The target is a DUF6965 domain-containing protein from Bacteroidaceae, or possibly one domain of it.

Target sequence: MKKIEKKVYTVEEVDELKKWFDNQTLPQSMQINSSAYSPDLKDTVAMLFEQAYICCNNPKMQGCLLLLENIKKNLEEKKGIE

Starting nanobody, numbered sequentially along the chain: DVQLVESGGGLVQAGGSLGLSCAASGTIYFIPEAGWYRQAPGKQREMVATSRSDGSTNYADSAKGRFTISRDNAKNTVYLQMNSLKPEDTAVYYCNYKTLDINVRKLDYWGQGTQVTVSS

A model of the two together, with the target as the first chain:
Amino acid sequence: MKKIEKKVYTVEEVDELKKWFDNQTLPQSMQINSSAYSPDLKDTVAMLFEQAYICCNNPKMQGCLLLLENIKKNLEEKKGIE
Amino acid sequence: DVQLVESGGGLVQAGGSLGLSCAASGTIYFIPEAGWYRQAPGKQREMVATSRSDGSTNYADSAKGRFTISRDNAKNTVYLQMNSLKPEDTAVYYCNYKTLDINVRKLDYWGQGTQVTVSS
């Protein structure tokens, strides 16, 4: 059994994840020591969700969902709870 | 670790066609932009075509109407179809992937290049 590649998100799971993100105040950037970036994490998350709804139910295209889950994990760790 | 490998280059007569491909090895989560660049002897590297994740494309003036960029996101592969080739298209062609890793870091990858030679 492959580890993470076996997780395939349904539309309902994407909706749950989006609901979680909609309730967050997102920091501008998650990168440590970033000084030259202009990425907006809010815009990045929005772009990832646009792709997530296209990619759900497709076992070969789960990369954007794994990235969203890791962003969520890091945000939860920053708060020290959840 | 991501490595890009170009293929499809070679020698072709003017007016001919070549298809380039660029396959990525390693784990890629998201590619906001991928593209093709070229460098002719004595010249600086220049953009030929780019494809963004939203489906938009951008072409250098010298490529418009002759070249088509496309992507296969399931294979993490980008293509450049080159038609109506001219001797001035002779160059080393490089693929470029602008990626996000799992920690939302921007990483920029380049291939080793593939030679395209267009004889007159």

All structures and binding changes here are computed predictions, not observations.

Q: Does Tyr29Glu/Phe30Ile, in CDR1, make the nanobody a weaker binder?

A: Yes, it is predicted to be weaker. In the parent (the best design so far, here the starting one), Tyr29 rests on target Gly63 and Leu66, and Phe30 on target Met47, Leu48 and Gln51. The mutant cannot be placed reliably, perhaps because a charged glutamate suits this largely nonpolar surface poorly.

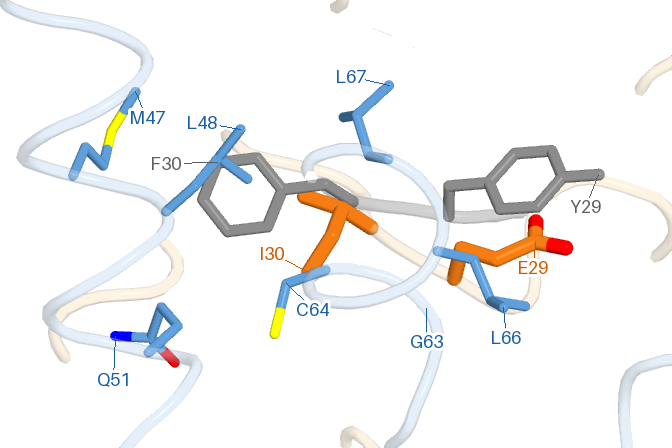
Tyr29Glu/Phe30Ile overlaid on the parent's pose near target Met47, Leu48, Gly63 and Leu66, with old side chains gray, new ones orange and target residues blue. Only one of the repeated predictions is pictured each time, with dashes for its possible hydrogen bonds; the text follows the consensus of the predictions, so the two can differ.

Q: What does Leu100Ser/Val104Asn, in CDR3, do to the interaction?

A: It is predicted to loosen it. The parent's Leu100 lies against target Leu67, and its Val104 against target Ile71. Small polar replacements probably cover these greasy residues poorly, and no dependable pose emerges.

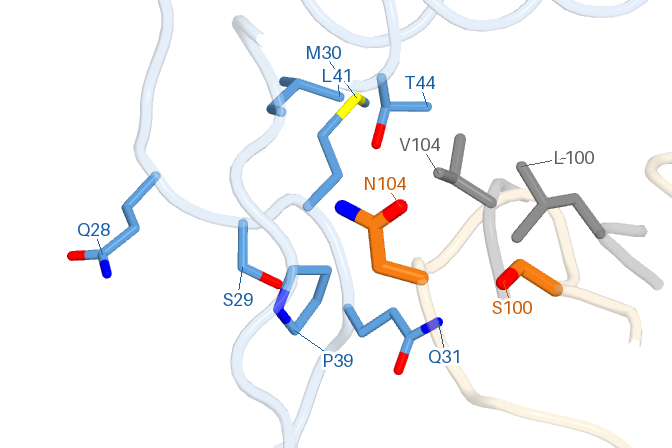
Leu100Ser/Val104Asn overlaid on the parent's pose near target Met30, Pro39, Leu41 and Thr44.

Q: With Asn103Asp/Val104Leu, in CDR3, is binding expected to drop?

A: No, it is expected to rise. Asn103 only grazes target Asn70, whereas Asp103 packs against target Ile32 and hydrogen-bonds to target Asn33. Leu104 keeps valine's contact with target Ile71 and also reaches Ile32 and Leu67. Either the hydrogen bond or the fuller hydrophobic packing could be responsible. This mutant becomes the parent.

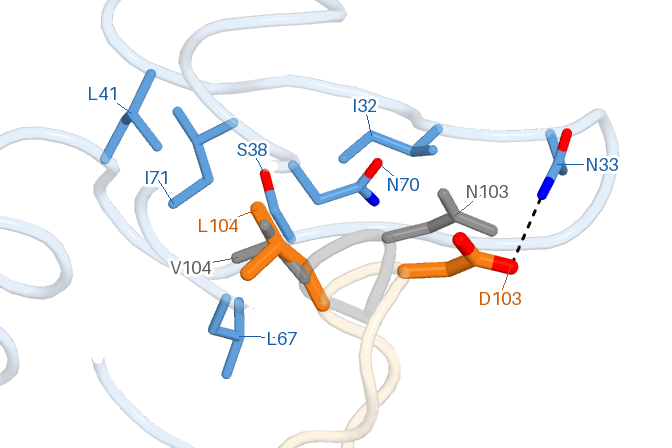
Asn103Asp/Val104Leu beside target Ile32, Asn33, Leu67 and Ile71.

Q: How would you describe the impact of Ser53Gly/Leu104Phe?

A: Negative, by prediction. Position 53, in CDR2, only skims the target as either serine or glycine. Phe104 keeps leucine's contacts and adds target Asn70, while binder Lys106 gains target Tyr37. These added contacts do not explain the decline.

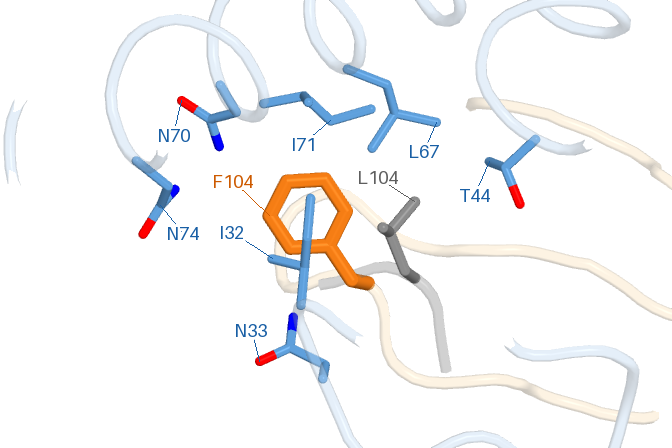
Leu104Phe beside target Ile32, Leu67, Asn70 and Ile71.

Q: Does Arg52Lys/Arg105Asn weaken binding?

A: No, predicted binding is about the same. In CDR2, Arg52 brushes target Met47, and lysine makes no lasting contact. In CDR3, Arg105 skims target Ser35 and Ala36, while asparagine packs on the former and hydrogen-bonds to the latter's backbone. Small effects may cancel, and the parent stays.

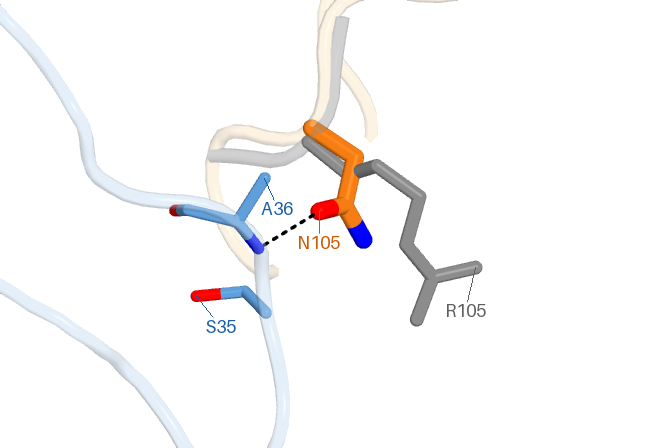
Arg105Asn beside target Ser35 and Ala36.

Q: What does Tyr29Gln/Lys106Tyr do to the interaction?

A: The modelled interaction loosens. The parent's Tyr29 covers target Gly63, Leu66 and Leu67 and shares a backbone hydrogen bond with target Cys64. Its Lys106, in CDR3, touches target Pro39. The mutant's placement is uncertain, possibly because glutamine lacks the ring's broad nonpolar face.

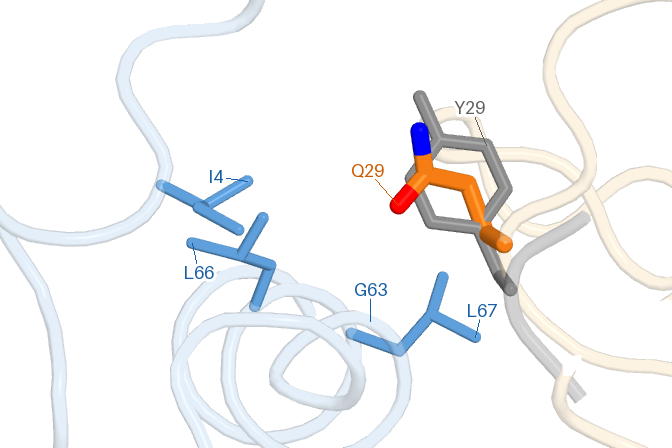
Tyr29Gln beside target Gly63, Leu66 and Leu67.

Q: Suppose Arg52Trp/Leu104Phe is introduced. Is binding predicted to drop?

A: Yes, it is predicted to drop. Trp52 loses arginine's faint touch on target Met47. Phe104 retains target Ile32, Leu67 and Ile71 and adds Ser38 and Leu41. A second decline with Phe104 suggests that the rigid ring fits less comfortably than leucine, though it is never tested alone.

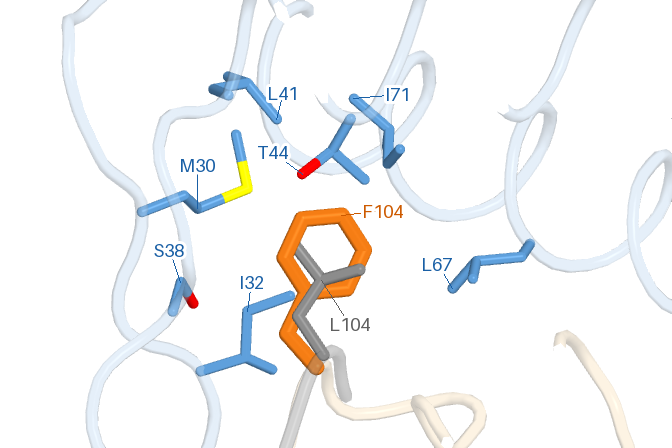
Leu104Phe beside target Ile32, Ser38, Leu41, Leu67 and Ile71.

Q: What is the impact of Tyr29Leu/Leu104His?

A: Strongly negative, as modelled. The binder gives up both the ring lying over target Gly63 and Leu66 and the leucine nestled among target Ile32, Leu67 and Ile71. No trustworthy pose results. Leucine may be too small for the first site, or histidine too polar for the second.

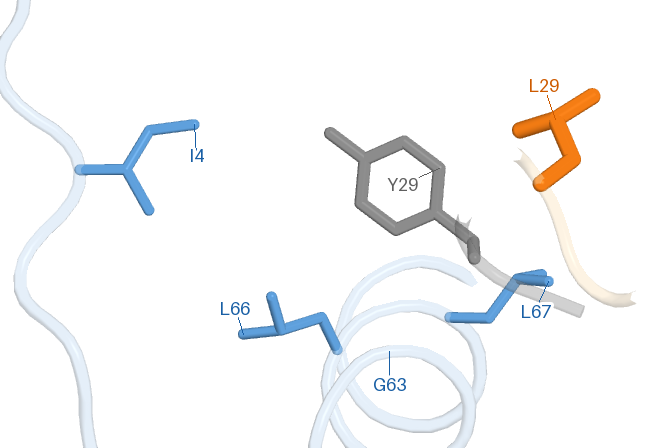
Tyr29Leu overlaid on the parent's pose near target Gly63, Leu66 and Leu67.

Q: Does Asp54Phe/Leu104Asp make a weaker binder?

A: Yes, much weaker by prediction, with no reliable pose. Asp54, in CDR2, hardly meets target Glu50, so suspicion falls on position 104. Burying a carboxylate among target Ile32, Leu67 and Ile71 would strip it of water with little in return.

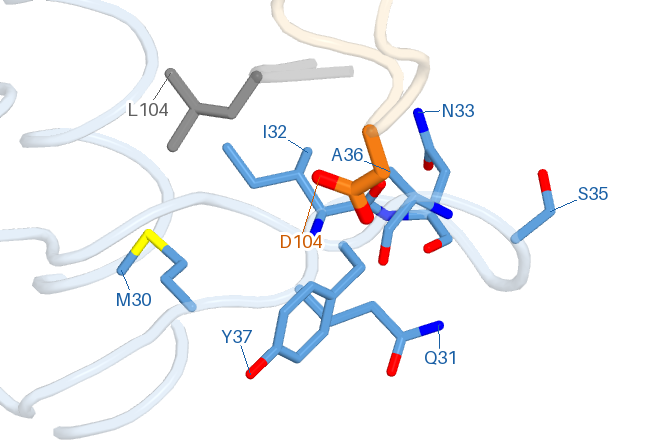
Leu104Asp overlaid on the parent's pose near target Met30, Ile32 and Asn33.

Q: What does Ile102His, in CDR3, do to the interaction?

A: It is predicted to loosen it. Ile102 packs against target Leu66 and Asn70, and a backbone hydrogen bond also links it to Asn70. This edit alone leaves the pose in doubt, which suggests that a flat, polar ring cannot replace the branched hydrocarbon.

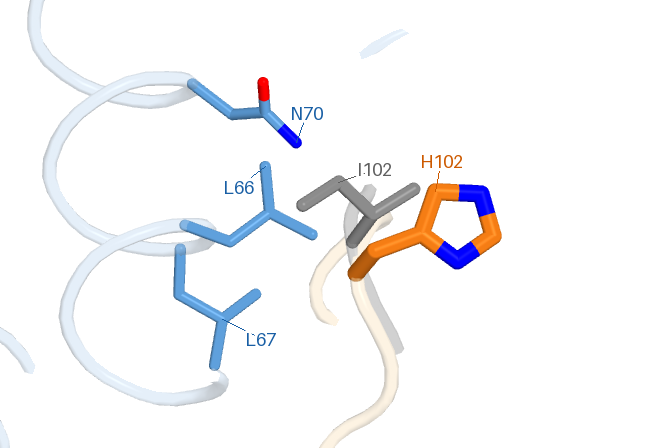
Ile102His beside target Leu66, Leu67 and Asn70.

Q: With Leu100Tyr/Arg105Leu, is binding expected to drop?

A: Yes, a drop is expected. The parent's Leu100 now only brushes target Thr44 and Leu67, and Arg105 is just as marginal. Such faint contacts do not explain why the mutant lacks a clear pose, though tyrosine might crowd the interface.

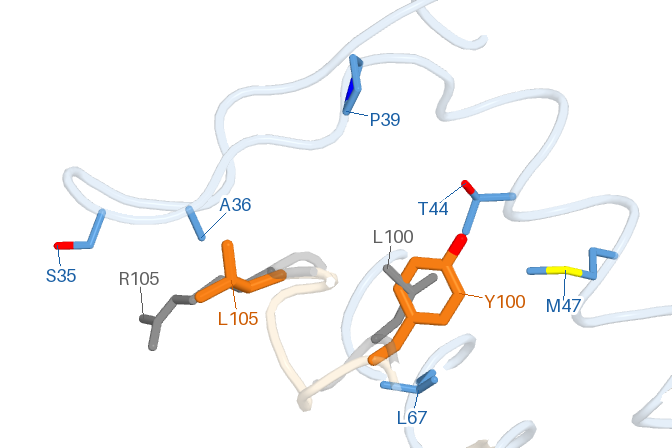
Leu100Tyr/Arg105Leu beside target Ser35, Ala36, Thr44 and Leu67.

Q: How would you describe the impact of Leu100Ile/Arg105Tyr?

A: Negative, in the prediction. Ile100 settles against target Leu67 and Tyr105 against target Ala36, both firmer contacts than before. However, binder Asp103 loses its packing on target Ile32, so local gains may come at a neighbour's expense.

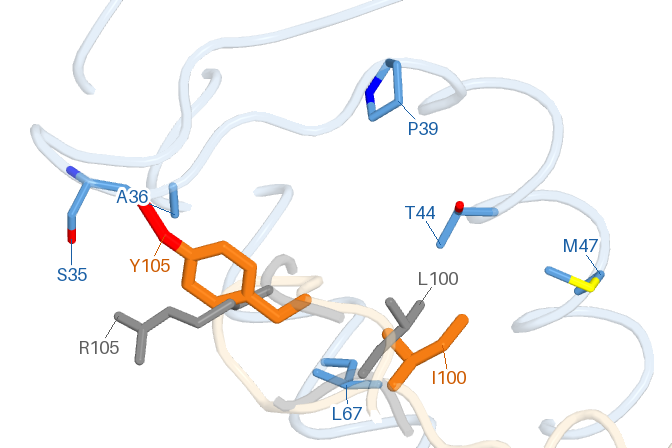
Leu100Ile/Arg105Tyr beside target Ser35, Ala36, Thr44 and Leu67.

Q: Does Ser53His/Leu100Ile weaken binding?

A: No, it is predicted to strengthen it. Ser53 only skims target Met47 and Gln51, but the longer histidine packs on Met47 and hydrogen-bonds to target Glu50. Ile100 again meets target Leu67, which binder Tyr29 leaves. Since Ile100 also features in the previous mutant, histidine is the likelier contributor, though this is not isolated. Both edits enter the parent.

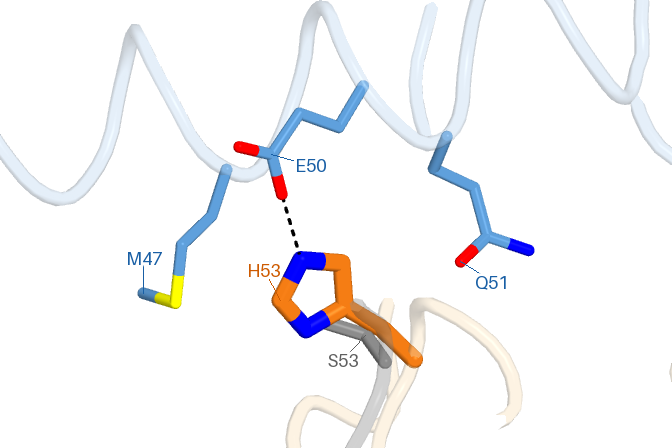
Ser53His beside target Met47, Glu50 and Gln51.

Q: What does Tyr29Met/His53Leu do to the interaction?

A: It loosens it greatly in the model, leaving no credible pose. Leucine cannot supply His53's hydrogen bond to target Glu50, and flexible methionine may be a poor substitute for the ring over target Gly63 and Leu66.

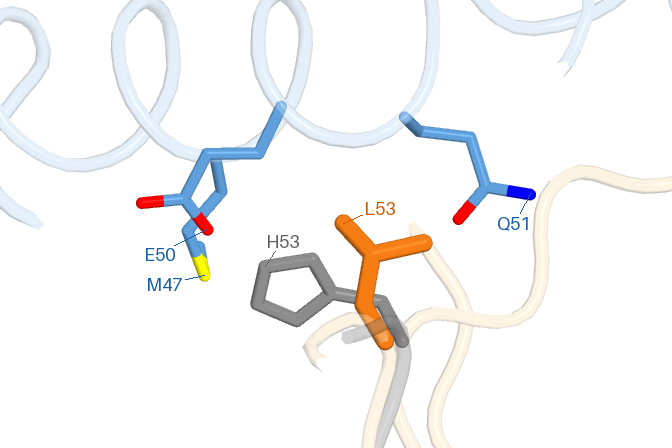
His53Leu overlaid on the parent's pose near target Met47, Glu50 and Gln51.

Q: Suppose Phe30His/Asp103Phe is introduced. Is binding predicted to drop?

A: Yes, a steep drop is predicted, and the pose is unresolved. Histidine brings polarity to Phe30's site on target Met47, Leu48 and Gln51, while phenylalanine cannot make Asp103's side-chain hydrogen bonds, such as one to target Asn33. Either mismatch could matter.

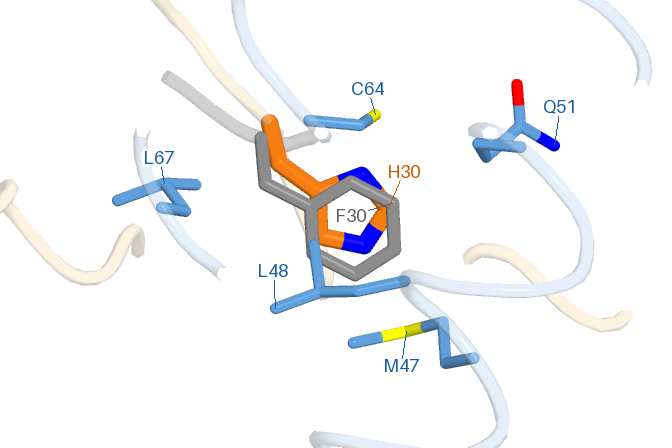
Phe30His beside target Met47, Leu48 and Gln51.

Q: What is the impact of Ile102Val/Arg105His?

A: Strongly negative, by prediction. Val102 keeps the packing and backbone hydrogen bond with target Asn70 but loses target Leu67, as does binder Ile100. His105 rests on target Ala36, where arginine only brushes nearby Asn33 and Ser35. Poorer coverage of Leu67 is a plausible cause.

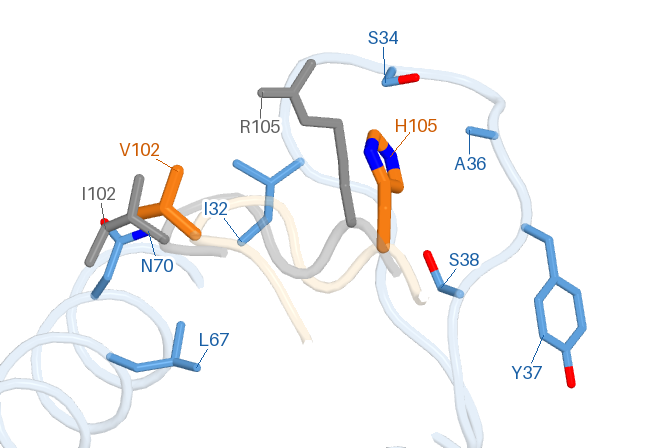
Ile102Val/Arg105His beside target Ala36, Leu67 and Asn70.

Q: Does Phe30Leu make a weaker binder?

A: No, a much stronger one is predicted. Leu30 keeps target Met47 and Leu48 but gives up Gln51. Elsewhere in the binder, Tyr29 regains target Leu67, Pro32 meets target Met47, and framework Asn73 gains a backbone hydrogen bond with target Gln51. Tyr29's bond to target Cys64 disappears, as do binder Ala74's contact with target Met61 and Ile100's with target Leu67. The smaller, still hydrophobic side chain seems to let the binder settle more snugly. This mutant becomes the parent.

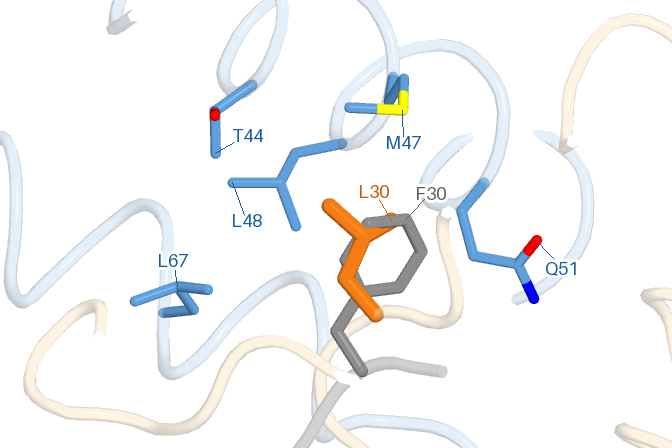
Phe30Leu beside target Met47, Leu48 and Gln51.

Q: What does Ile28His/Ile102Arg do to the interaction?

A: It is predicted to loosen it sharply, with no convincing pose. Ile28, in CDR1, merely grazes target Gly63 and Cys64, whereas Ile102 packs against target Leu66, Leu67 and Asn70. A long, charged side chain beside those leucines is the likelier problem.

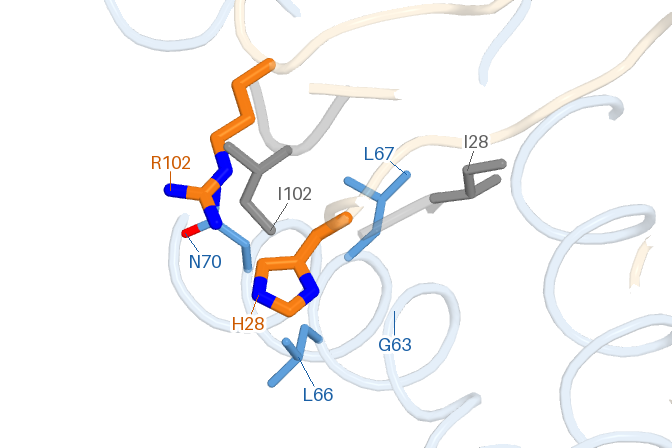
Ile28His/Ile102Arg overlaid on the parent's pose near target Gly63, Leu66, Leu67 and Asn70.

The best design overall carries Phe30Leu/Ser53His/Leu100Ile/Asn103Asp/Val104Leu. It has a confidently modelled interface and is predicted to bind far better than the starting nanobody.

Final sequence: DVQLVESGGGLVQAGGSLGLSCAASGTIYLIPEAGWYRQAPGKQREMVATSRHDGSTNYADSAKGRFTISRDNAKNTVYLQMNSLKPEDTAVYYCNYKTIDIDLRKLDYWGQGTQVTVSS

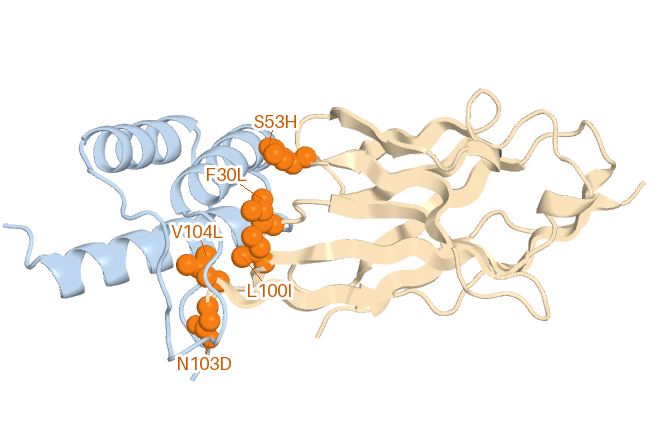
The final complex, with the target pale blue, the binder pale orange and side chains that differ from the start as orange spheres.

For this target, the predictions favor well-fitted hydrophobic side chains on its helices. In CDR1, that means tyrosine at 29 over target Gly63, Leu66 and Leu67, and leucine rather than phenylalanine at 30 against target Met47 and Leu48. In CDR3, it means isoleucine at 102 against target Leu66, Leu67 and Asn70, and leucine at 104 among target Met30, Ile32, Pro39, Leu67 and Ile71.

Polar groups appear useful where they have a partner: binder Asp103 with target Asn33, and binder His53 beside target Met47 and Glu50, although the latter hydrogen bond is absent from the final model. Binder positions 52 and 105 tolerate lysine and asparagine together, without gain.

The predictions argue against polar or charged residues at 29, 30, 102 and 104, and against losing the ring at 29, shortening 102 or enlarging 104 to phenylalanine. Most of this evidence comes from paired edits, so the preferences at 30 and 102, each tested with a lone edit, are the most direct.